# Reading the interface between a minibinder and a DUF2958 protein

The starting design is a 63-residue minibinder that lays three helices and a connecting loop against a DUF2958 domain-containing protein from Alphaproteobacteria.

Target sequence: MLLSFELRTALRRNADLSRQRERDHYPVVKFFTPDASATWLFTELAPDGDTLFGLCDLGHGTPELGYASLGEIQALRGPRLLLVELDRSFRATKPLSEYAIDAWRHRRIVA

Starting design: NDEMDRKWTEEEFEEWAEEAMVVLGPFLRNLSEGKARRILRSIAERFTKRELLEFLAEVAAGR

In silico complex, binder last:
């Protein structure tokens, strides 16, 4: 649902490249809660098909850089029971680390 | 800007990174210390020393 084959492939390729050498990738996908204030930006997907790496903002003022579960995100429901959605208009303009710096300053992802 | 403001010594980076690990700890999720430090070094390559010091001060004050 959230990840097409093409997006999954791009995220997997980034993870393989990072295993060879640490890289600061541009985010591939943005997820968001349509009925709440959570936002995620991801650059990598592990070989397990579930572990995502990126920036996670659950709407509580503590955007976190690190690992999250695709399965947990897909299971989330907002207060009006809406699922997490892929932002189909999102196009990254800078590497993940620059989004992270900005998010830590503003206490939320601005994307 | 002053070219000396753009250059990190290794000692300067290590001091900044130690403080950054403390200040940014609440904003890191499931990262090993080694991974976190490699990310911080990648960040340090793209920003000036002044920018990074101001950044940590802003985050620390906002907590």
């Amino acid at each position: 649902m959230l990840l097409s084959f093409e997006l999954r492939t791009a995220l997997r390729r980034n993870a393989d490249l990072s295993r060879q050498r640490e890289r600061d990738h541009y985010p591939v996908v943005k997820f968001f809660t349509p009925d709440a204030s959570a936002t995620w930006l991801f650059t990598e997907l592990a070989p397990d098909g579930d572990t995502l790496f990126g920036l996670c903002d659950l709407g509580h003022g503590t955007p976190e850089l690190g690992y999250a579960s695709l399965g947990e995100i897909q299971a989330l429901r907002g207060p009006r029971l809406l699922l997490v959605e892929l932002d189909r208009s999102f196009r990254a303009t800078k590497p993940l680390s620059e989004y992270a710096i900005d998010a830590w300053r503003h206490r939320r992802i601005v994307a | 800007n002053d070219e000396m403001d753009r250059k990190w010594t290794e000692e300067e980076f290590e001091e900044w990174a130690e403080e950054a690990m403390v200040v940014l700890g609440p904003f890191l999720r499931n990262l090993s210390e080694g991974k976190a430090r490699r990310i911080l070094r990648s960040i340090a390559e793209r920003f000036t020393k002044r920018e990074l010091l101001e950044f940590l001060a802003e985050v620390a004050a906002g907590r």

The binder's first helix gathers Leu24, Phe27 and Leu28 around the target's Trp104, and the following loop forms backbone hydrogen bonds with a target strand at Leu65 and Tyr67. The second helix sets Ile39 and Ile43 against hydrophobic surface, flanked by salt bridges. The third brings Phe55 and Glu58 to the target helix bearing Ile101, Trp104 and Arg105.

All structures and outcomes here are computed predictions, not laboratory measurements. Each variant mutates the running best binder and is compared with it.

## The second helix and its neighboring loops

The first variant puts leucine in place of Ser42, which only grazes the target's Asp24. This mutation improves predicted binding and is carried forward. Leu42 lies against target Glu22, Arg23 and Asp24, while the binder's Lys35 settles against Glu22 and its Ile43 leaves target Ser97. Even charged residues have nonpolar carbons, and the larger leucine probably covers surface that serine cannot reach.

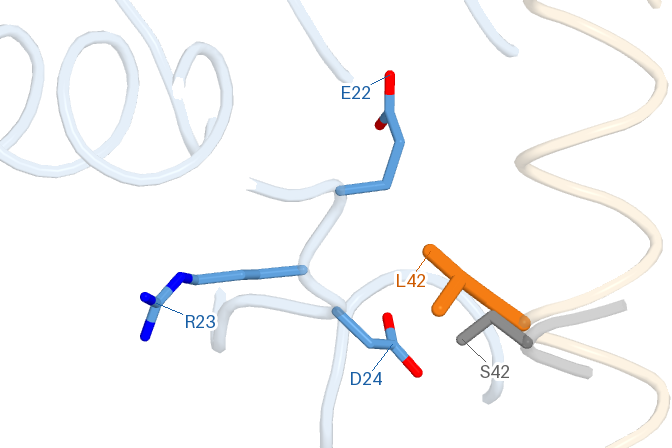
Leucine in place of Ser42, with the old side chain gray, the new one orange, and target Glu22, Arg23 and Asp24 blue. Dashes in these pictures mark polar contacts in a single prediction; some don't hold up in repeat predictions, and the text doesn't count them.

Next comes glycine in place of Leu31, a loop residue resting on target Gly66 and Tyr67. Relative to the running best, this makes an equivalent binder in the prediction, so leucine stays. Gly31 hardly reaches Tyr67, and neighboring binder residues lose hydrogen bonds there. The binder's Arg29 gains contact with target Cys56, Leu65 and Gly66, which may compensate.

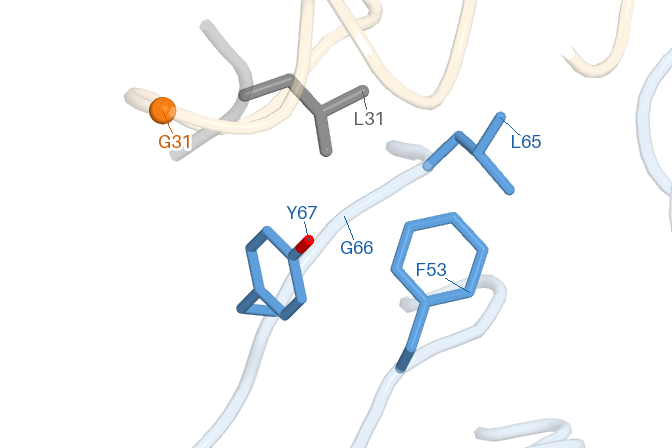
Glycine in place of Leu31, beside target Phe53, Leu65, Gly66 and Tyr67.

A double variant combines leucine in place of Trp8, which has no lasting contact with the target, and tyrosine in place of Phe47, which touches target Glu98 and Ile101. When both are introduced, predicted binding improves, and the pair joins the running best. Leu8 remains off the interface, Tyr47 keeps only Ile101, and the binder's Ile43 regains target Ser97. These contacts offer no clear explanation, and neither mutation can be credited alone.

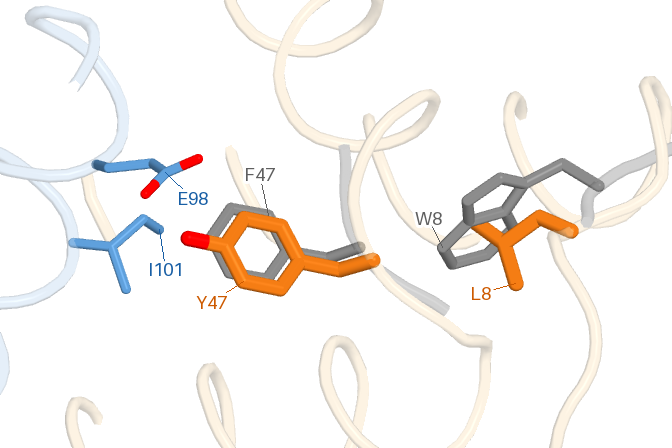
Tyrosine in place of Phe47 and leucine in place of Trp8, with target Glu98 and Ile101.

## Around the target's Trp104 and Glu98

Threonine in place of Phe27 removes a ring that lies against target Thr62, Pro63 and Trp104, at a position whose backbone hydrogen-bonds to target Leu65. The mutant should bind much as the running best does, and is set aside. Thr27 keeps the backbone bond and both touches and hydrogen-bonds to Trp104, suggesting that the ring is dispensable.

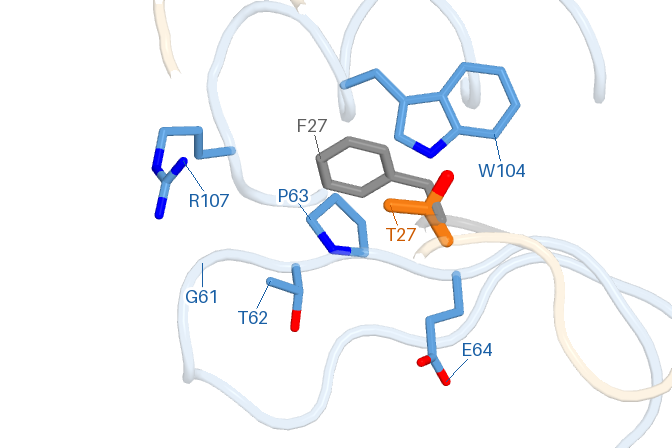
Threonine in place of Phe27, near target Thr62, Pro63 and Trp104.

Serine in place of Phe27 removes the same ring, this time alongside arginine in place of Tyr47, which touches target Ile101. This variant is predicted to be as good a binder as the running best, and neither mutation is kept. Ser27 retains the backbone bond and adds hydrogen bonds to the target's Trp104 and Pro63 backbone, while Arg47 forms a salt bridge with target Glu98. Lost packing around target Phe53 may offset these gains, though the mutations' effects cannot be separated.

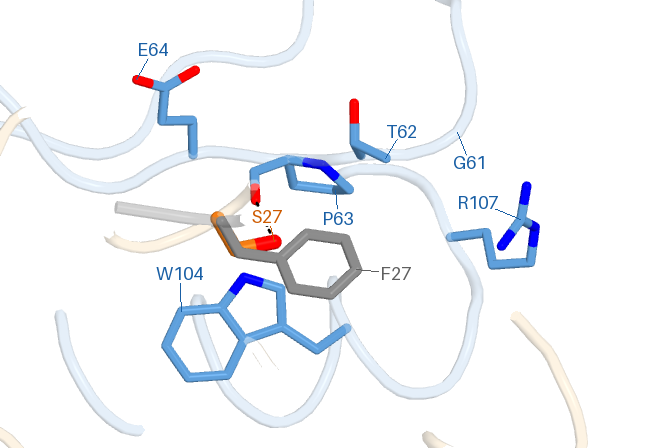
Serine in place of Phe27, near target Pro63, Glu64 and Trp104.

Valine in place of Arg46 replaces a side chain that forms salt bridges with target Asp24 and Glu98. The mutation has essentially no effect on predicted binding, and arginine stays. Val46 merely brushes Glu98. The bridges may contribute little overall, as often happens when charges are also well solvated by water.

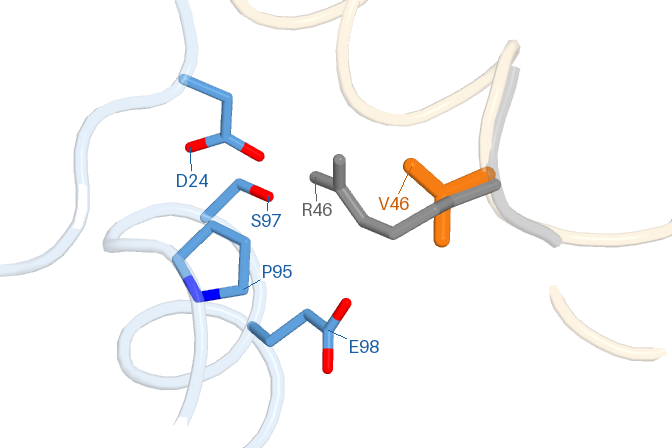
Valine in place of Arg46, with target Asp24, Pro95, Ser97 and Glu98.

## Along the target's strand

Methionine in place of Leu31 alters a contact with target Phe53, Gly66 and Tyr67. Relative to the running best, the modelled result is an equivalent binder, and it is not adopted. Met31 leans on target Phe53 and Leu65, apparently trading one part of the strand surface for another.

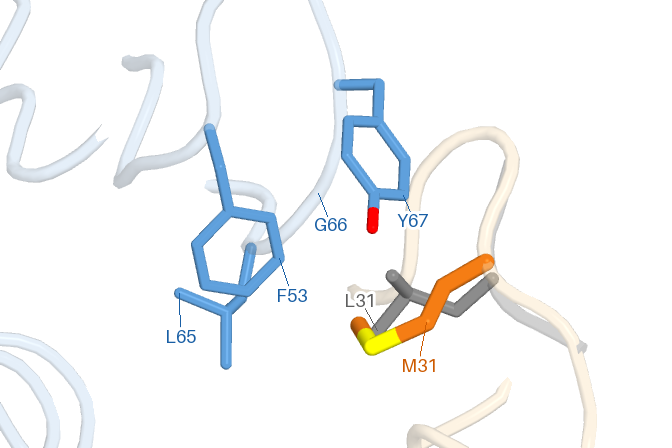
Methionine in place of Leu31, beside target Phe53, Leu65, Gly66 and Tyr67.

Isoleucine in place of Phe27 again changes the side chain facing target Thr62, Pro63 and Trp104. When it is introduced, predicted binding is greatly weakened, so phenylalanine stays. Ile27 touches target Glu64 and Trp104 and keeps the backbone bond. The contacts do not explain the drop, since threonine also gives up the packing against Thr62 and Pro63 and is likewise branched near the backbone.

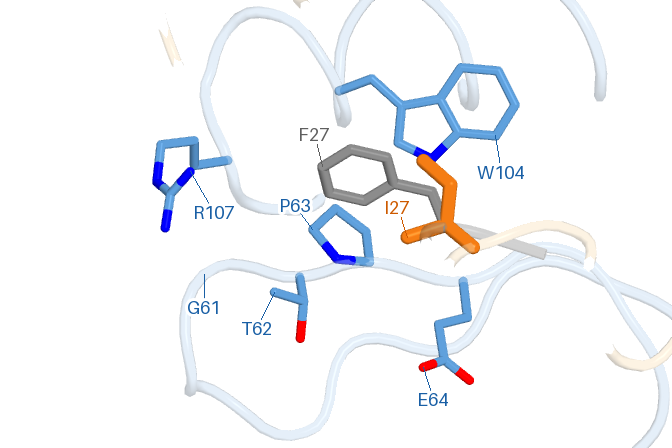
Isoleucine in place of Phe27, near target Pro63, Glu64 and Trp104.

With asparagine in place of Arg29, the mutation falls on a residue that forms a salt bridge with target Glu64 and backbone hydrogen bonds with Leu65 and Tyr67. The mutant should bind about as the running best does, and is not kept. Asn29 loses the bridge but preserves the hydrogen bonds and still touches Glu64, so the charge appears optional.

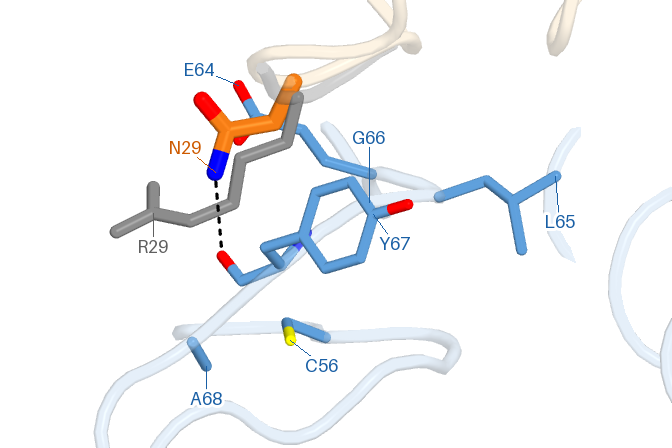
Asparagine in place of Arg29, along target Glu64, Leu65, Gly66 and Tyr67.

## The first and third helices

Threonine in place of Glu58 replaces the salt-bridge partner of the target's Arg105. The variant is computed to be as good a binder as the running best, which stays as it is. Thr58 scarcely reaches Arg105, suggesting that this charge pair also adds little.

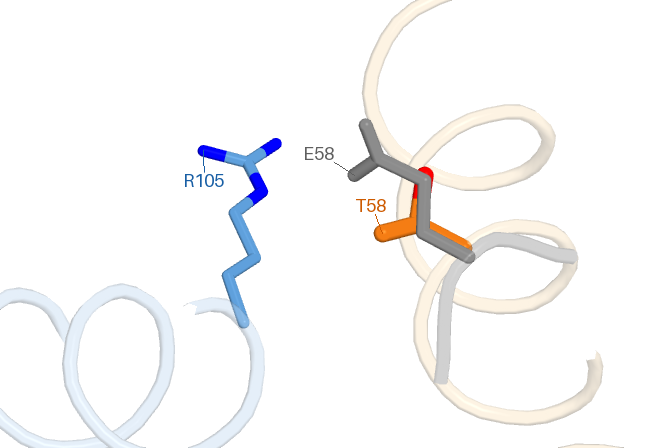
Threonine in place of Glu58, next to target Arg105.

Valine in place of Phe27 revisits the ring's contact with target Thr62, Pro63 and Trp104. It has no appreciable effect on predicted binding and is not carried forward. Val27 touches target Glu64 and Trp104 and keeps the backbone bond, just as isoleucine does. Isoleucine's penalty may therefore reflect its particular shape, though the contacts do not show how.

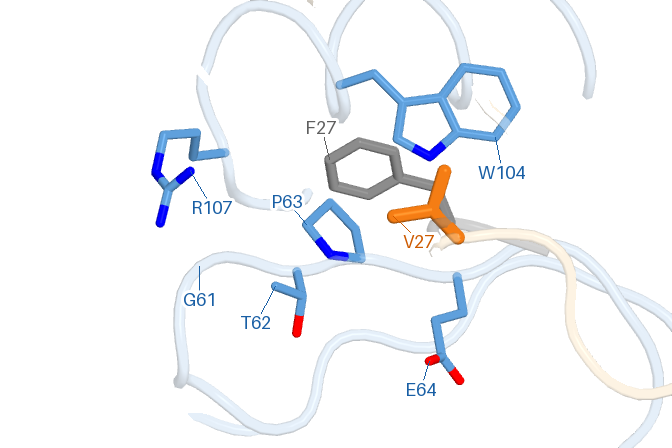
Valine in place of Phe27, near target Pro63, Glu64 and Trp104.

Tryptophan in place of Phe55 enlarges a ring that sits against target Ile101, Trp104 and Arg105. Relative to the running best, this is expected to make an equivalent binder, so phenylalanine remains. Trp55 keeps Ile101 and Trp104 and hydrogen-bonds to the Ile101 backbone, but lets go of Arg105. The gains and losses plausibly cancel.

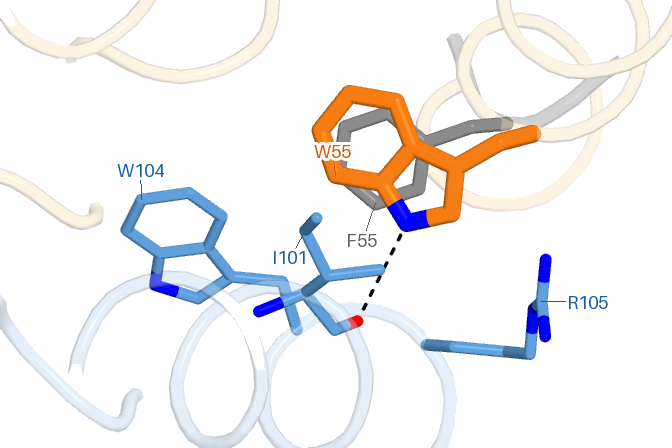
Tryptophan in place of Phe55, against target Ile101, Trp104 and Arg105.

Alanine in place of Gly62 adds a methyl group where the binder's backbone hydrogen-bonds to target Arg107. When it is introduced, modelled binding is essentially unchanged, and glycine is retained. Ala62 makes the same bond, presumably because that interaction needs no side chain.

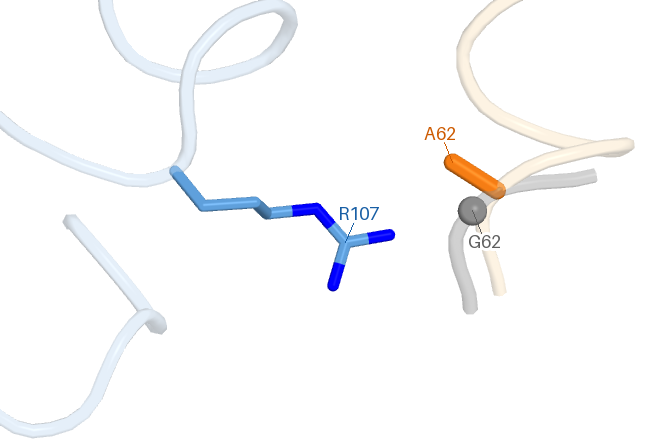
Alanine in place of Gly62, next to target Arg107.

## From the strand-facing loop into the second helix

The next variant has serine in place of Asn30, which rests against target Tyr67. The mutant should bind more avidly than the running best, and takes its place. Ser30 hydrogen-bonds to target Glu64 through both backbone and side chain. Nearby, the binder's Leu31 shifts from target Phe53 and Gly66 to Leu65, and its Ile39 also leaves Phe53. Serine's short reach probably lets hydroxyl and backbone hold the glutamate together, anchoring the loop.

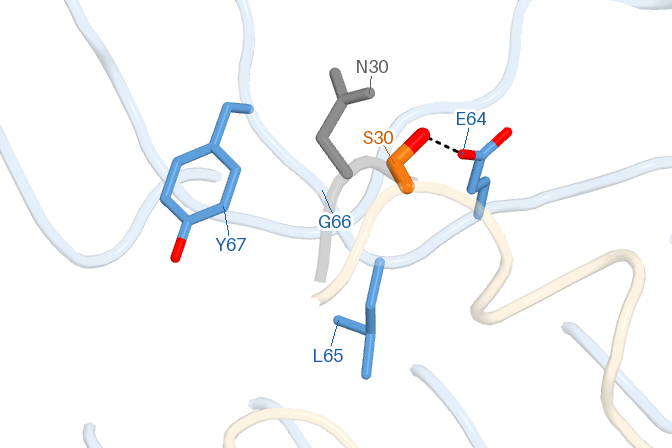
Serine in place of Asn30, along target Glu64, Leu65, Gly66 and Tyr67.

Lysine in place of Arg46 changes a residue that bridges target Asp24 and Glu98 and now also touches Pro95. The variant is predicted to be as good a binder as the running best, and is not adopted. Lys46 preserves the salt bridges, although the valine result suggests that this position is simply tolerant.

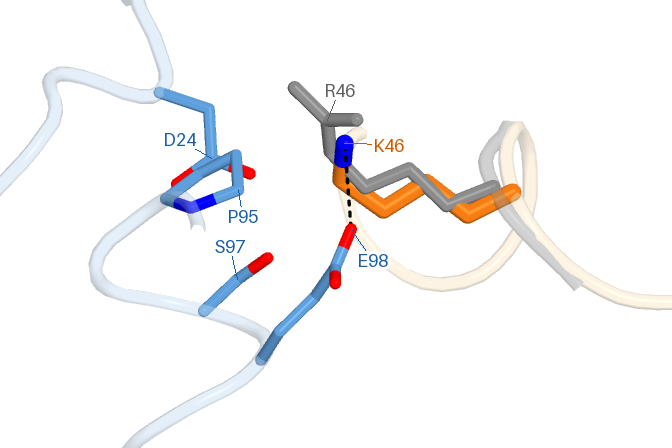
Lysine in place of Arg46, with target Asp24, Pro95, Ser97 and Glu98.

Asparagine in place of Ile43 puts a polar side chain of similar size where the binder meets target Ile101. This sharply weakens predicted binding, and isoleucine stays. Asn43 loses Ile101 and hydrogen-bonds to target Ser97, as does the binder's Arg46. The new bonds probably cannot repay the cost of losing a hydrophobic contact and drawing an amide away from water.

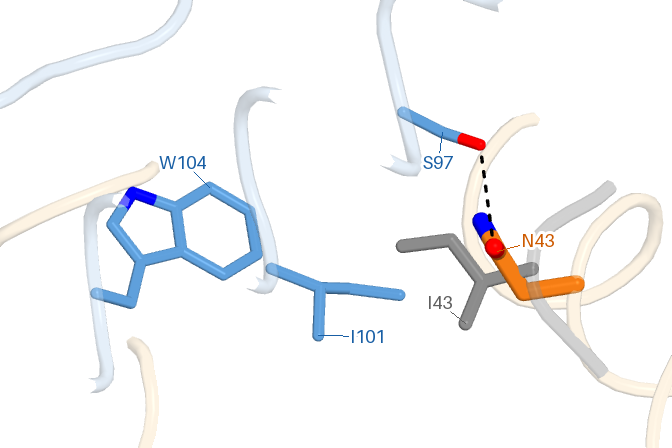
Asparagine in place of Ile43, facing target Ser97, Ile101 and Trp104.

## The first helix and the periphery

Tyrosine in place of Phe27 comes with glutamine in place of Arg63. The phenylalanine now touches target Thr62, Pro63, Trp104 and Arg107, while the arginine only skims Arg107. Relative to the running best, the pair makes an equivalent binder in the prediction, and neither is kept. Tyr27 holds the ring's contacts apart from Arg107, and Gln63 has no persistent partner, suggesting that these contacts with Arg107 matter little.

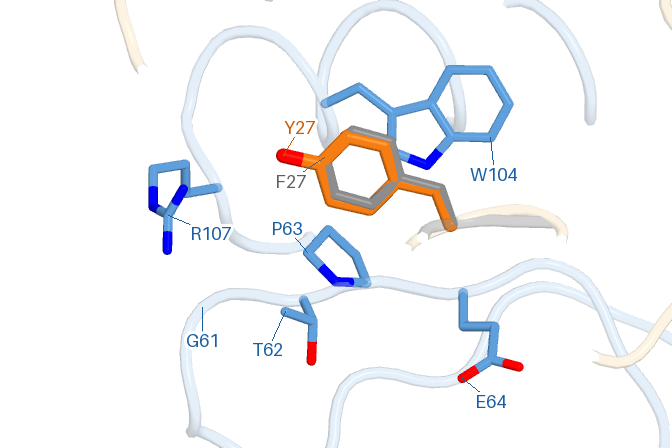
Tyrosine in place of Phe27, near target Thr62, Pro63, Trp104 and Arg107.

Asparagine in place of Thr9 changes a loop residue that sits clear of the target. When it is introduced, computed binding is left essentially unchanged, as is the running best. Asn9 is also away from the interface, which likely explains the result.

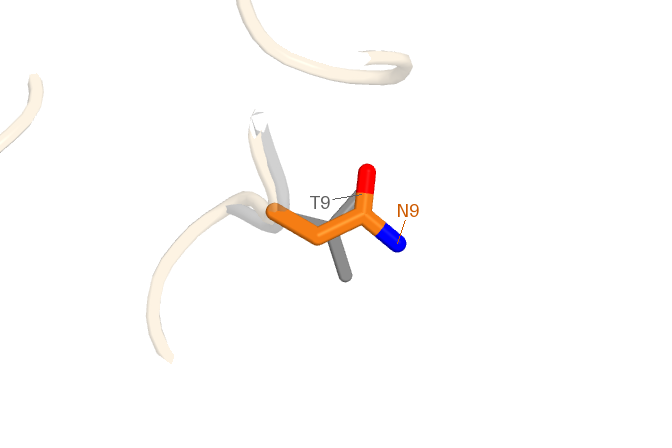
Asparagine in place of Thr9, with no target residue near enough to draw.

Methionine in place of Phe27 offers a flexible chain where the ring meets target Thr62, Pro63, Trp104 and Arg107. The mutant should bind much as the running best does, and is set aside. Met27 keeps only the Trp104 contact and the backbone bond to target Leu65, again implying that the ring's wider reach is not required.

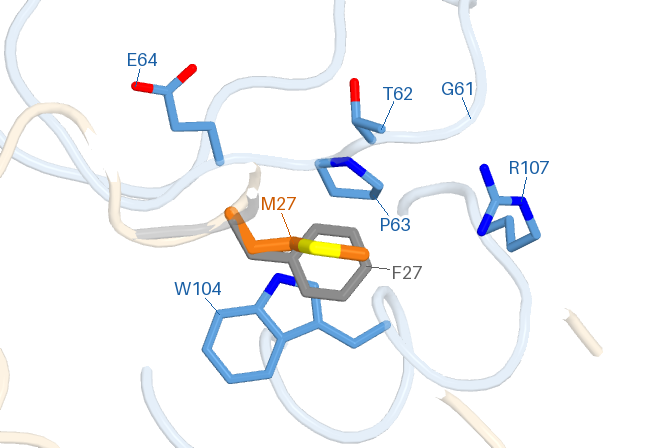
Methionine in place of Phe27, near target Thr62, Pro63, Trp104 and Arg107.

## The whole interface

The best design overall carries Leu8, Ser30, Leu42 and Tyr47. It is predicted to bind far better than the starting design, and its interface is modelled with confidence.

Final design: NDEMDRKLTEEEFEEWAEEAMVVLGPFLRSLSEGKARRILRLIAERYTKRELLEFLAEVAAGR

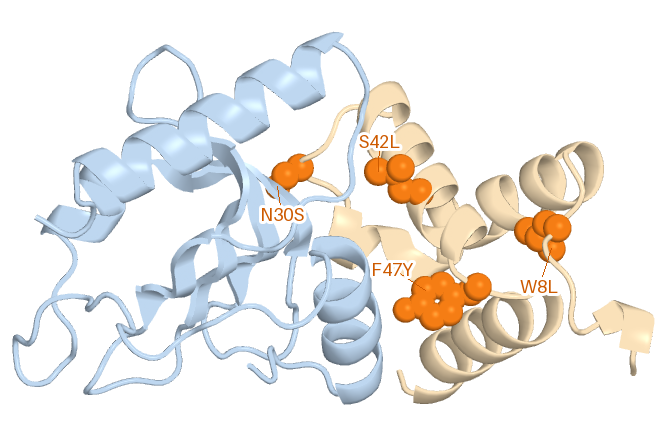
The final complex, with the target pale blue, the binder pale orange and side chains that differ from the start as orange spheres.

The predictions favor a binder that covers the target's Ile101, Trp104 and Leu65 with hydrophobic side chains. The clearest case is the binder's Ile43, with an aromatic ring nearby at position 55, either phenylalanine or tryptophan. Binder residues Leu24, Leu28 and Ile39 complete this surface, though no variant tests them.

Around that core, the predictions favor leucine at binder position 42, against the target loop from Glu22 to Asp24, and serine at position 30, hydrogen-bonded to target Glu64. Leu8 and Tyr47 are supported only as a pair. Binder position 31 is permissive, and the salt bridges from positions 29, 46 and 58 each appear dispensable when removed singly.

Binder position 27 accepts aromatic, flexible and small side chains, all of which keep the backbone bond to target Leu65 and contact with Trp104. The choices to avoid, by these predictions, are isoleucine at position 27 and asparagine at position 43, where a new hydrogen bond seems a poor exchange for hydrophobic contact with the target's Ile101.